# Side-chain changes in a nanobody modelled against a minor capsid protein

Target, minor capsid protein: MDFMERLKDNINSLPDLPMKLTLGYLTAKDSLVLYALPGGQVIREYYDGVKDQSLNYEIGIKTKDQQKANATLWQIQTHLEQVEELISKDSSFQFQKLRVSNKPFLSDQDEQGFFIYLLDITADLTTLKK

Starting nanobody, numbered sequentially along the chain: QVQLVESGGGLVQPGGSLRLSCAASGITFSPKLMGWYRQAPGKQRELVARSNRFGDTQYADSVKGRFTISRDNDKSTVYLQMNSLKPEDTAVYYCNIRYVEEGSSGLYDSWGQGTQVTVSS

Computed backbone of the complex, before any changes:
């Protein structure tokens, strides 16, 4: 299912994003990342293996500029609240809705001076079961 | 290897109180972020409360004013005081931590097995 790739490309279309978002986890350096969280839900399953489900994701930013970290996640949040459609390139999902589940929040300020902020979102999708 | 031990769940009447605790072991540093999530049958897992090591907190709107998160950084333990419990609070409550392993630059997470909270008259 290519939803995370489509979401990554959608976010990276923002013109003022201070760094590219990548799929995966935060690194030792400035990074902006998207990864899945557990605790999603199958709302309905059809006989053909199609599912309506809610999936949880988190966007993390790590940088030494605290204002940039917070502002970037608020920019992403505002953008995602306006997204009406994401189209699968391999027909593996139908997009229903994106929701912000938790607003930007400071996770840590490490001893090297990096700030880590998190933004949580939920995607309501229709997907194929193998 | 990180291990999370949750306790304090149970059955309580509406308006009652419970205190959850979760101790993290197998780490050499204080976790960056500690928190509680919950998942009711037929629903997705949602954040209840989380706290960074500086005392900043974030709560779900549905629990503000009723639940209080606290943590003991020296013991790597997080608590959730749940007051004025409602049937809607019935769920499995999961402890979550975010941490950095020594010698690593990555932010990892770990989840507990969950403790059941049931609010029923």
């Amino acid at each position: 299912m290519d939803f995370m790739e489509r979401l990554k490309d959608n976010i990276n279309s923002l013109p003022d994003l201070p760094m590219k978002l990548t799929l995966g986890y935060l690194t030792a350096k400035d990074s902006l990342v998207l990864y899945a969280l557990p605790g999603g839900q199958v709302i309905r399953e059809y006989y053909d293996g199609v599912k309506d489900q809610s999936l949880n994701y988190e966007i993390g930013i790590k940088t030494k500029d605290q204002q940039k970290a917070n502002a970037t996640l608020w920019q992403i949040q505002t953008h995602l609240e306006q997204v009406e459609e994401l189209i699968s390139k391999d027909s593996s999902f139908q997009f229903q809705k994106l929701r912000v589940s938790n607003k930007p929040f400071l996770s840590d300020q490490d001893e090297q001076g990096f700030f880590i902020y998190l933004l949580d979102i939920t995607a309501d999708l229709t997907t194929l079961k193998k | 290897q990180v291990q999370l031990v949750e306790s304090g769940g149970g059955l309580v009447q509406p308006g009652g109180s419970l205190r959850l605790s979760c101790a993290a072991s197998g780490i050499t540093f204080s976790p960056k972020l500690m928190g509680w999530y919950r998942q009711a049958p037929g629903k997705q897992r949602e954040l209840v409360a989380r706290s960074n090591r500086f005392g900043d907190t974030q709560y779900a709107d549905s629990v503000k004013g009723r639940f209080t998160i606290s943590r003991d950084n020296d013991k790597s333990t997080v608590y959730l005081q749940m007051n004025s419990l409602k049937p809607e609070d019935t769920a499995v409550y999961y402890c979550n931590i975010r941490y950095v392993e020594e010698g690593s630059s990555g932010l990892y997470d770990s989840w507990g097995q969950g403790t059941q909270v049931t609010v029923s008259s």

All structures and the effects of all changes were inferred by computation, and none was measured.

## 1. D56V and T57M

In the nanobody's CDR2, D56 rested against target F105, which T57 only grazed. Predicted recognition of the target was far poorer in the D56V/T57M variant than in the starting sequence, which remained the working design. No reliable complex emerged. Valine may have suited the edge of the F105 ring less well than aspartate, but the changes were not separated.

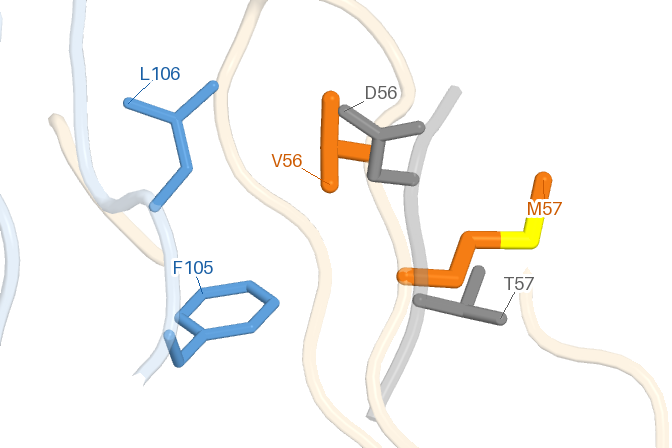
D56V and T57M near target F105 and L106, with old side chains gray, new ones orange and target residues blue. Here and below, any dashes link polar atoms that lie close in one sampled model; the discussion ignores those that don't recur across predictions.

## 2. R53N and R98G

R53 in CDR2 formed a salt bridge with target D108 and a hydrogen bond to the target's Q109 backbone. R98 in CDR3 paired with target E58 and hydrogen-bonded to target Y35. R53N with R98G made for a much worse predicted binder, with no dependable placement. Neither replacement was charged, so lost pairing with the target's acids was a likely cause.

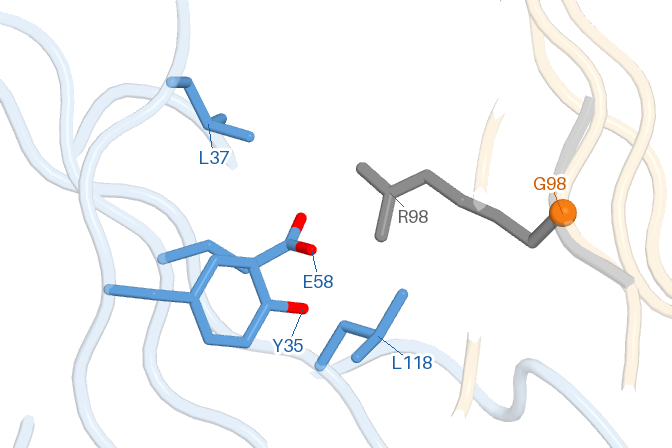
R98G, overlaid on the earlier pose, with target Y35, L37, E58 and L118.

## 3. N52Y and R53N

N52 in CDR2 hydrogen-bonded to the backbone of target L106, while R53 engaged target D108 and Q109. Relative to the working design, this candidate was predicted to be far weaker, and its position was unresolved. Tyrosine was probably too long to reproduce asparagine's close backbone bond, although the missing arginine could also have explained the result.

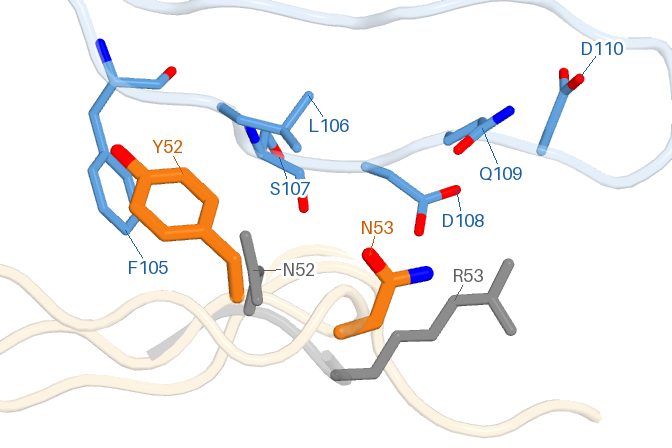
N52Y and R53N, overlaid on the earlier pose, beside target F105 to D110.

## 4. F54V and R98Q

F54 in CDR2 lay against target D108 and Q109, and R98 bonded to target Y35 and E58. Computed affinity after F54V and R98Q stood far below that of the working design. No trustworthy arrangement was found. Valine offered less surface than phenylalanine, and glutamine could form hydrogen bonds but no salt bridge, so either might have been responsible.

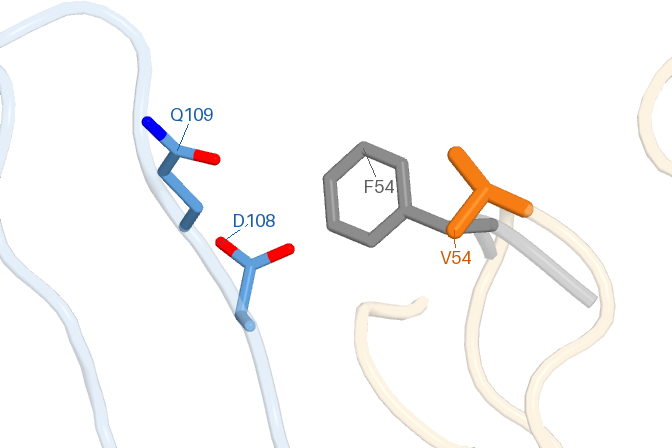
F54V, overlaid on the earlier pose, with target D108 and Q109.

## 5. L33F and F54D

L33 in CDR1 contacted target F105 and S107, and F54 covered target D108 and Q109. In the L33F/F54D variant, modelled recognition was much poorer and the docking uncertain. Aspartate would have placed a negative charge beside target D108, while the larger ring at position 33 may have crowded the target strand.

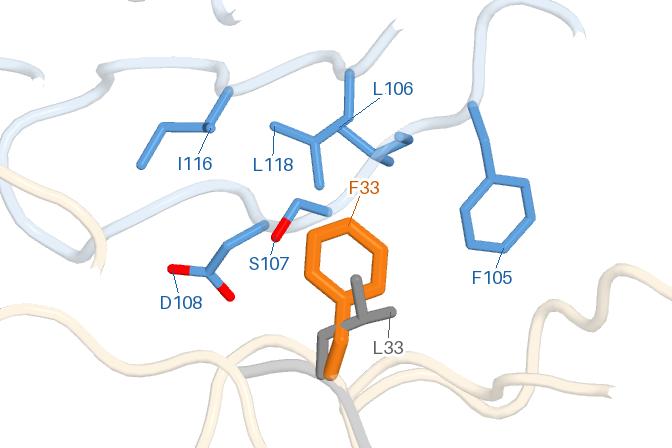
L33F, overlaid on the earlier pose, with target F105 to D108, I116 and L118.

## 6. D56P and L107V

D56 touched target F105, and L107 in CDR3 leaned on target L26. Together, D56P and L107V made for a far worse predicted binder that lacked a settled orientation. Proline may have distorted CDR2 by restricting its backbone, and valine shortened the hydrophobic reach of CDR3.

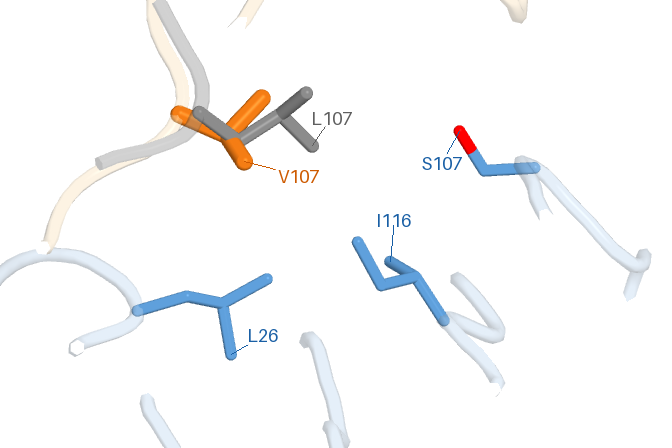
L107V, overlaid on the earlier pose, with target L26, S107 and I116.

## 7. F54Y and D56G

Both positions lay in CDR2, F54 against target D108 and Q109 and D56 against target F105. The candidate was computed to be much weaker than the working design and gave no credible complex. Tyrosine added only a hydroxyl, whereas glycine removed a side chain and could have loosened the loop, but neither was tested alone.

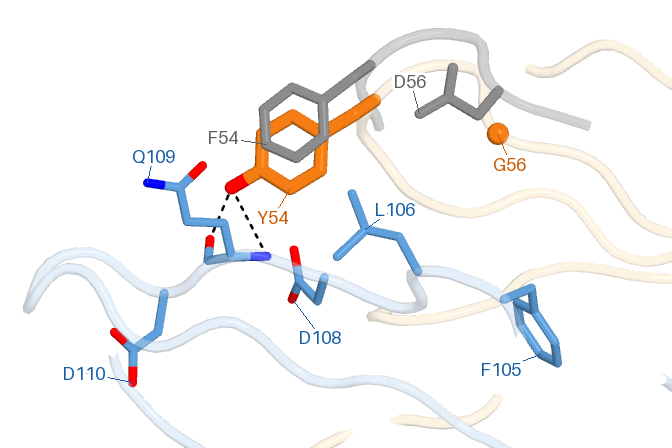
F54Y and D56G with target F105, L106 and D108 to D110.

## 8. S104G and Y108E

S104 and Y108, both in CDR3, made no persistent contact with the target. Predicted affinity after S104G and Y108E stood far above that of the working design, and this candidate took its place. The new residues also stayed clear of the target, and nanobody L107 lost its contact with target L26. The contacts therefore did not explain the gain. Glycine's flexibility or the exchange of an aromatic ring for a charge may have let the loop settle differently.

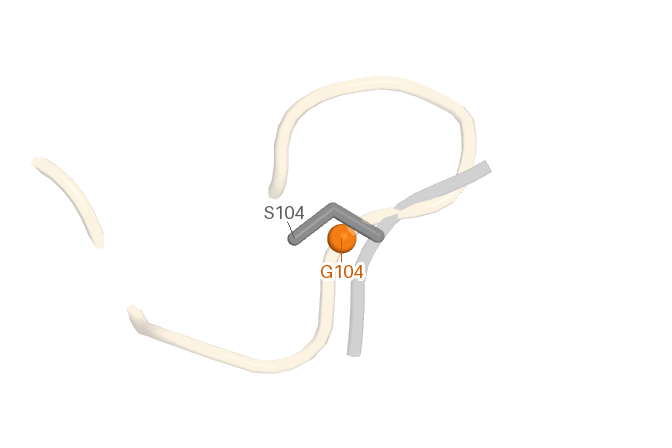
S104G, with no target residue close enough to be drawn.

## 9. Q58K and S105N

Q58 in CDR2 hydrogen-bonded to the backbone of target K103 and lay against target F105. S105 in CDR3 touched target T27 and A28. In the Q58K/S105N variant, predicted recognition was far poorer than in the working design, with no reliable placement. Lysine replaced a neutral amide with a positive charge near target K103, and asparagine may have fitted the target loop less well than serine.

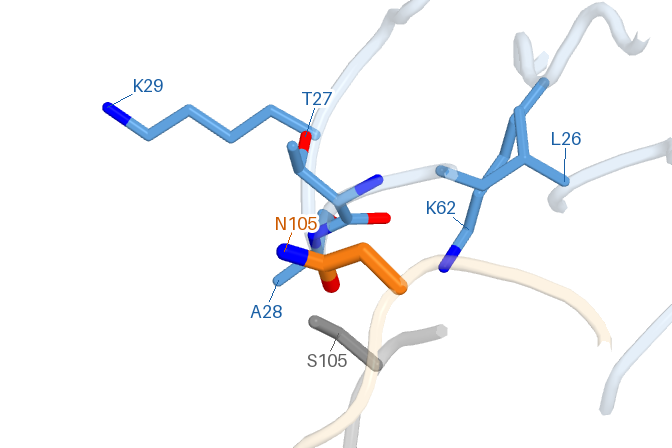
S105N, overlaid on the earlier pose, with target L26 to K29 and K62.

## 10. R53S and D56V

R53 paired with target D108 and bonded to the target's Q109 backbone, while D56 adjoined target F105. R53S with D56V made for a much worse modelled binder whose position remained uncertain. Serine, like asparagine earlier, lacked arginine's reach and charge. D56V had also appeared in an unfavorable pair, so both remained suspect.

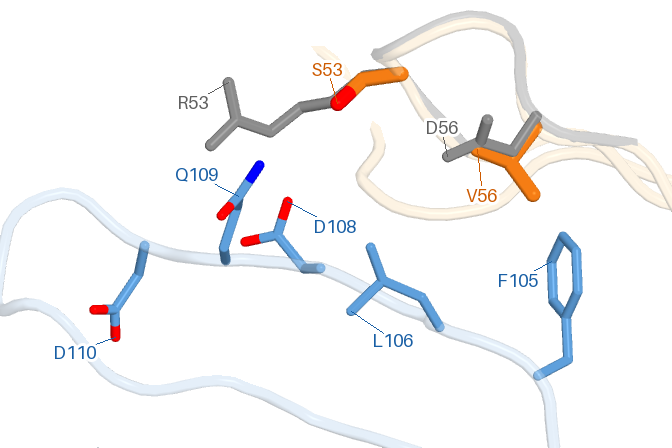
R53S and D56V, overlaid on the earlier pose, with target F105, L106 and D108 to D110.

## 11. L33F and N52I

L33 met target F105 and S107, and N52 bonded to the intervening L106 backbone of the target. Against the working design, this candidate was predicted to be far weaker, and no convincing complex formed. Isoleucine's side chain could not supply the hydrogen bond, and phenylalanine again may have been too bulky.

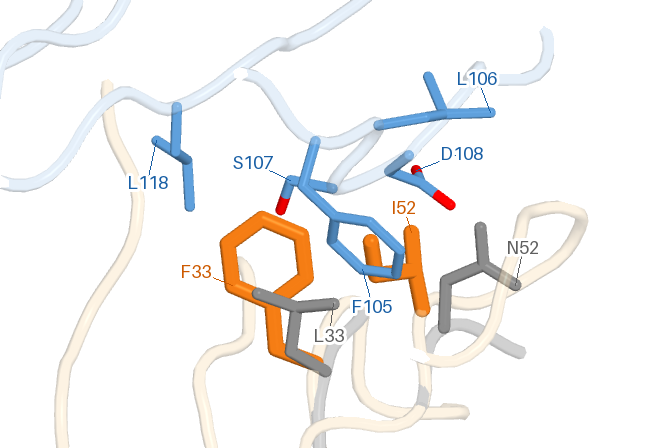
L33F and N52I, overlaid on the earlier pose, with target F105 to D108 and L118.

## 12. T57M and L107F

T57 only brushed target F105, and L107 now rested on target L118. Computed affinity after T57M and L107F stood above that of the working design, and both changes were carried forward. M57 remained marginal to the interface, while F107 lay against target Y25 and Y35. This aromatic packing plausibly contributed, although it was not isolated from T57M. The tolerance of methionine here also pointed toward D56V as the liability in the first candidate.

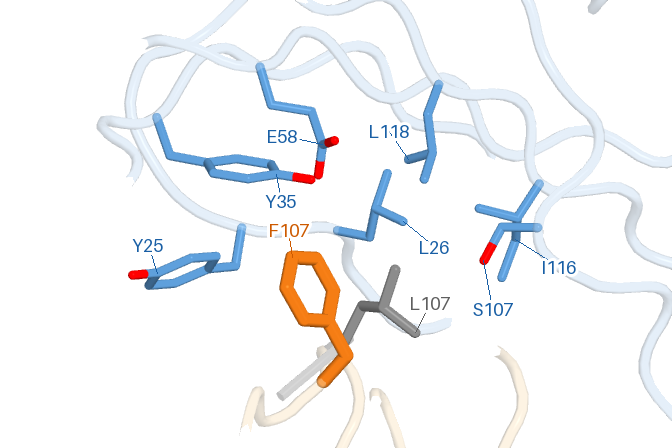
L107F with target Y25, L26, Y35, E58, S107, I116 and L118.

## 13. Q58S and S105K

Q58 engaged target F105 and the K103 backbone, and S105 touched target A28. Modelled recognition was much poorer in the Q58S/S105K variant. The nanobody shifted: S58 kept contact with target F105 but hydrogen-bonded to target N102 instead of K103, and K105 found no lasting partner. Framework Q44 also lost its contacts with target G40, S54 and N56. The shorter serine or the longer, charged lysine may thus have disturbed the fit well beyond its own position.

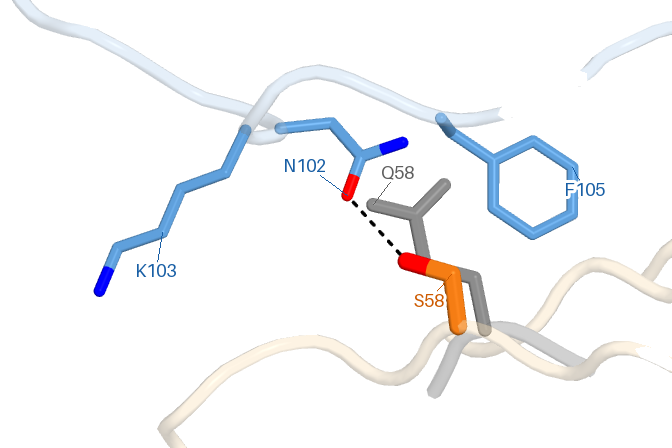
Q58S with target N102, K103 and F105.

## 14. N52V and R53N

N52 bonded to the backbone of target L106, and R53 to target D108 and the Q109 backbone. N52V with R53N made for a far worse predicted binder, without a dependable orientation. Valine had no polar group and asparagine no charge, which probably weakened the hold of CDR2 along this target strand.

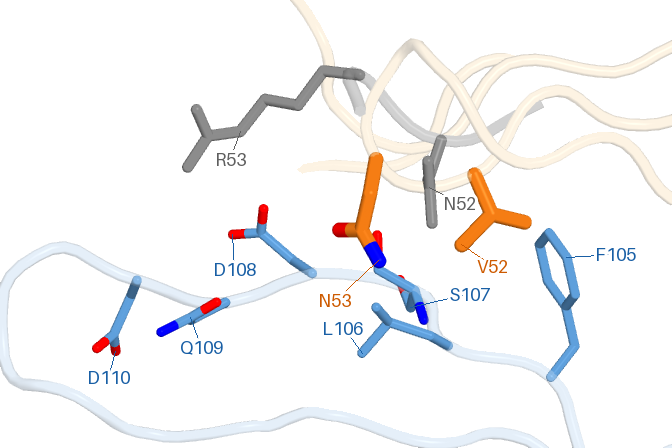
N52V and R53N, overlaid on the earlier pose, beside target F105 to D110.

## 15. Q58K and R98K

Q58 contacted target K103 and F105, while R98 linked target Y35 and E58. The candidate was expected to be much weaker than the working design, and its placement was unresolved. Lysine kept the charge at position 98 but lacked the broad guanidinium group suited to bridging both partners. Because Q58K was also present, a strict need for arginine was not established.

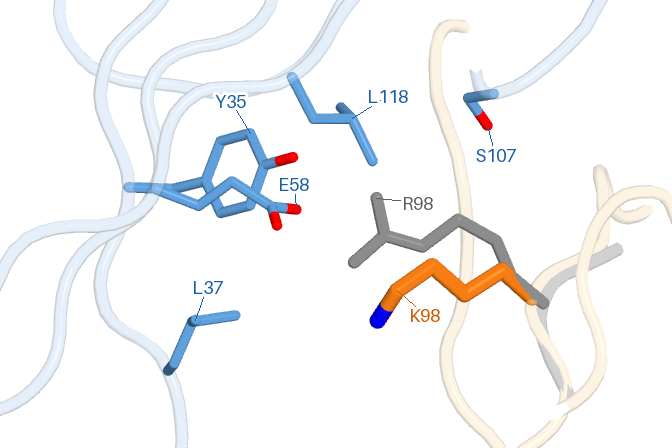
R98K, overlaid on the earlier pose, with target Y35, L37, E58, S107 and L118.

## 16. R50Y and S105G

R50 in CDR2 formed salt bridges with target E58 and D120 and lay along target F105. S105 touched target A28. Predicted affinity after R50Y and S105G stood far below that of the working design, and no credible complex was obtained. Tyrosine would have left the target's acids without this positive partner, a plausible cause, though glycine also removed a small contact.

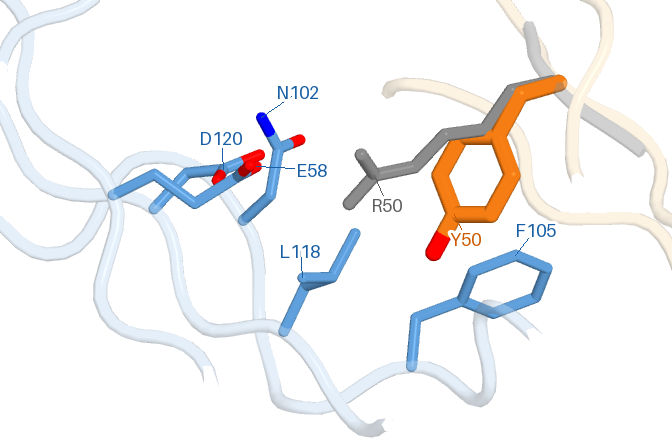
R50Y, overlaid on the earlier pose, with target E58, N102, F105, L118 and D120.

## 17. L33M and S105L

L33 now contacted only target S107, and S105 rested against target A28. In the L33M/S105L variant, computed recognition was far poorer and the docking unreliable. The contacts offered no clear explanation. Methionine, like phenylalanine, may not have matched leucine's shape at position 33, or leucine may have fitted poorly where serine had been.

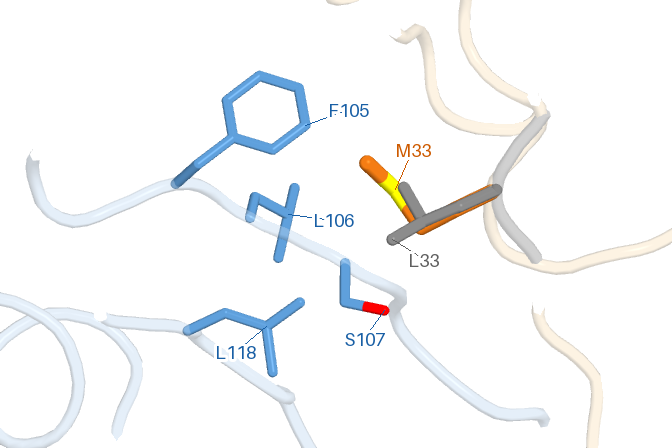
L33M, overlaid on the earlier pose, with target F105, L106, S107 and L118.

## 18. D56T and R98D

D56 lay against target F105, and R98 bonded to target Y35 and E58. D56T with R98D made for a much worse predicted binder with no settled position. Charge reversal would have turned attraction to target E58 into repulsion, although threonine at position 56 could have contributed.

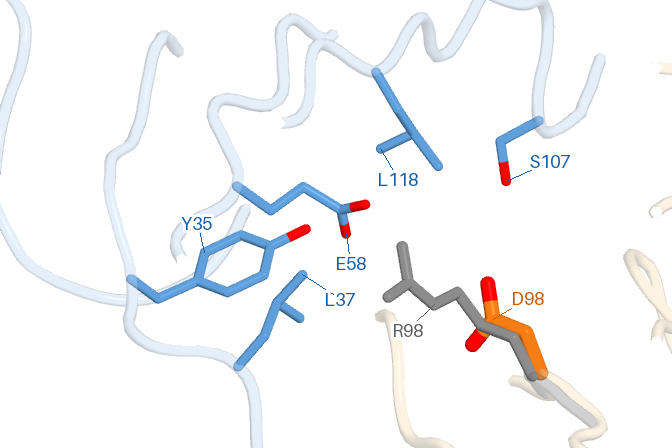
R98D, overlaid on the earlier pose, with target Y35, L37, E58, S107 and L118.

## The final design and what the predictions favored

The best design was candidate 12, which carried T57M, S104G, L107F and Y108E. Its interface was modelled with confidence, and it was predicted to bind far better than the starting nanobody.

Final sequence: QVQLVESGGGLVQPGGSLRLSCAASGITFSPKLMGWYRQAPGKQRELVARSNRFGDMQYADSVKGRFTISRDNDKSTVYLQMNSLKPEDTAVYYCNIRYVEEGGSGFEDSWGQGTQVTVSS

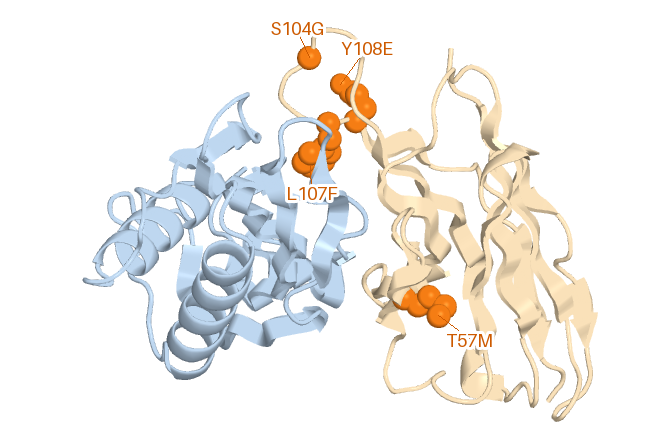
The final complex, with the target pale blue, the nanobody pale orange and side chains that differ from the start as orange spheres.

Because changes came in pairs, the preferences at single positions were inferences. The predictions favored positive side chains opposite the target's acids: R50 at target E58 and D120, R98 at target E58 and Y35, and R53 at target D108. Nanobody K32 also paired with target D108 but was never varied.

Along target K103 to Q109, they favored keeping the nanobody's amides N52 and Q58 for backbone hydrogen bonds, together with L33, F54 and D56 for close packing. In CDR3, they favored a small serine at 105 beside target A28 and, alongside T57M, an aromatic residue at 107 against target Y25 and Y35. Framework Q44, R45, L47 and W111 completed the interface at target P38 to G40, S54, N56 and N102, and went untested.

The predictions argued against removing or reversing the arginine charges, replacing the backbone-binding amides, or resizing the residues along the target strand. The large gain came instead from CDR3 positions 104 and 108, which had no steady hold on the target.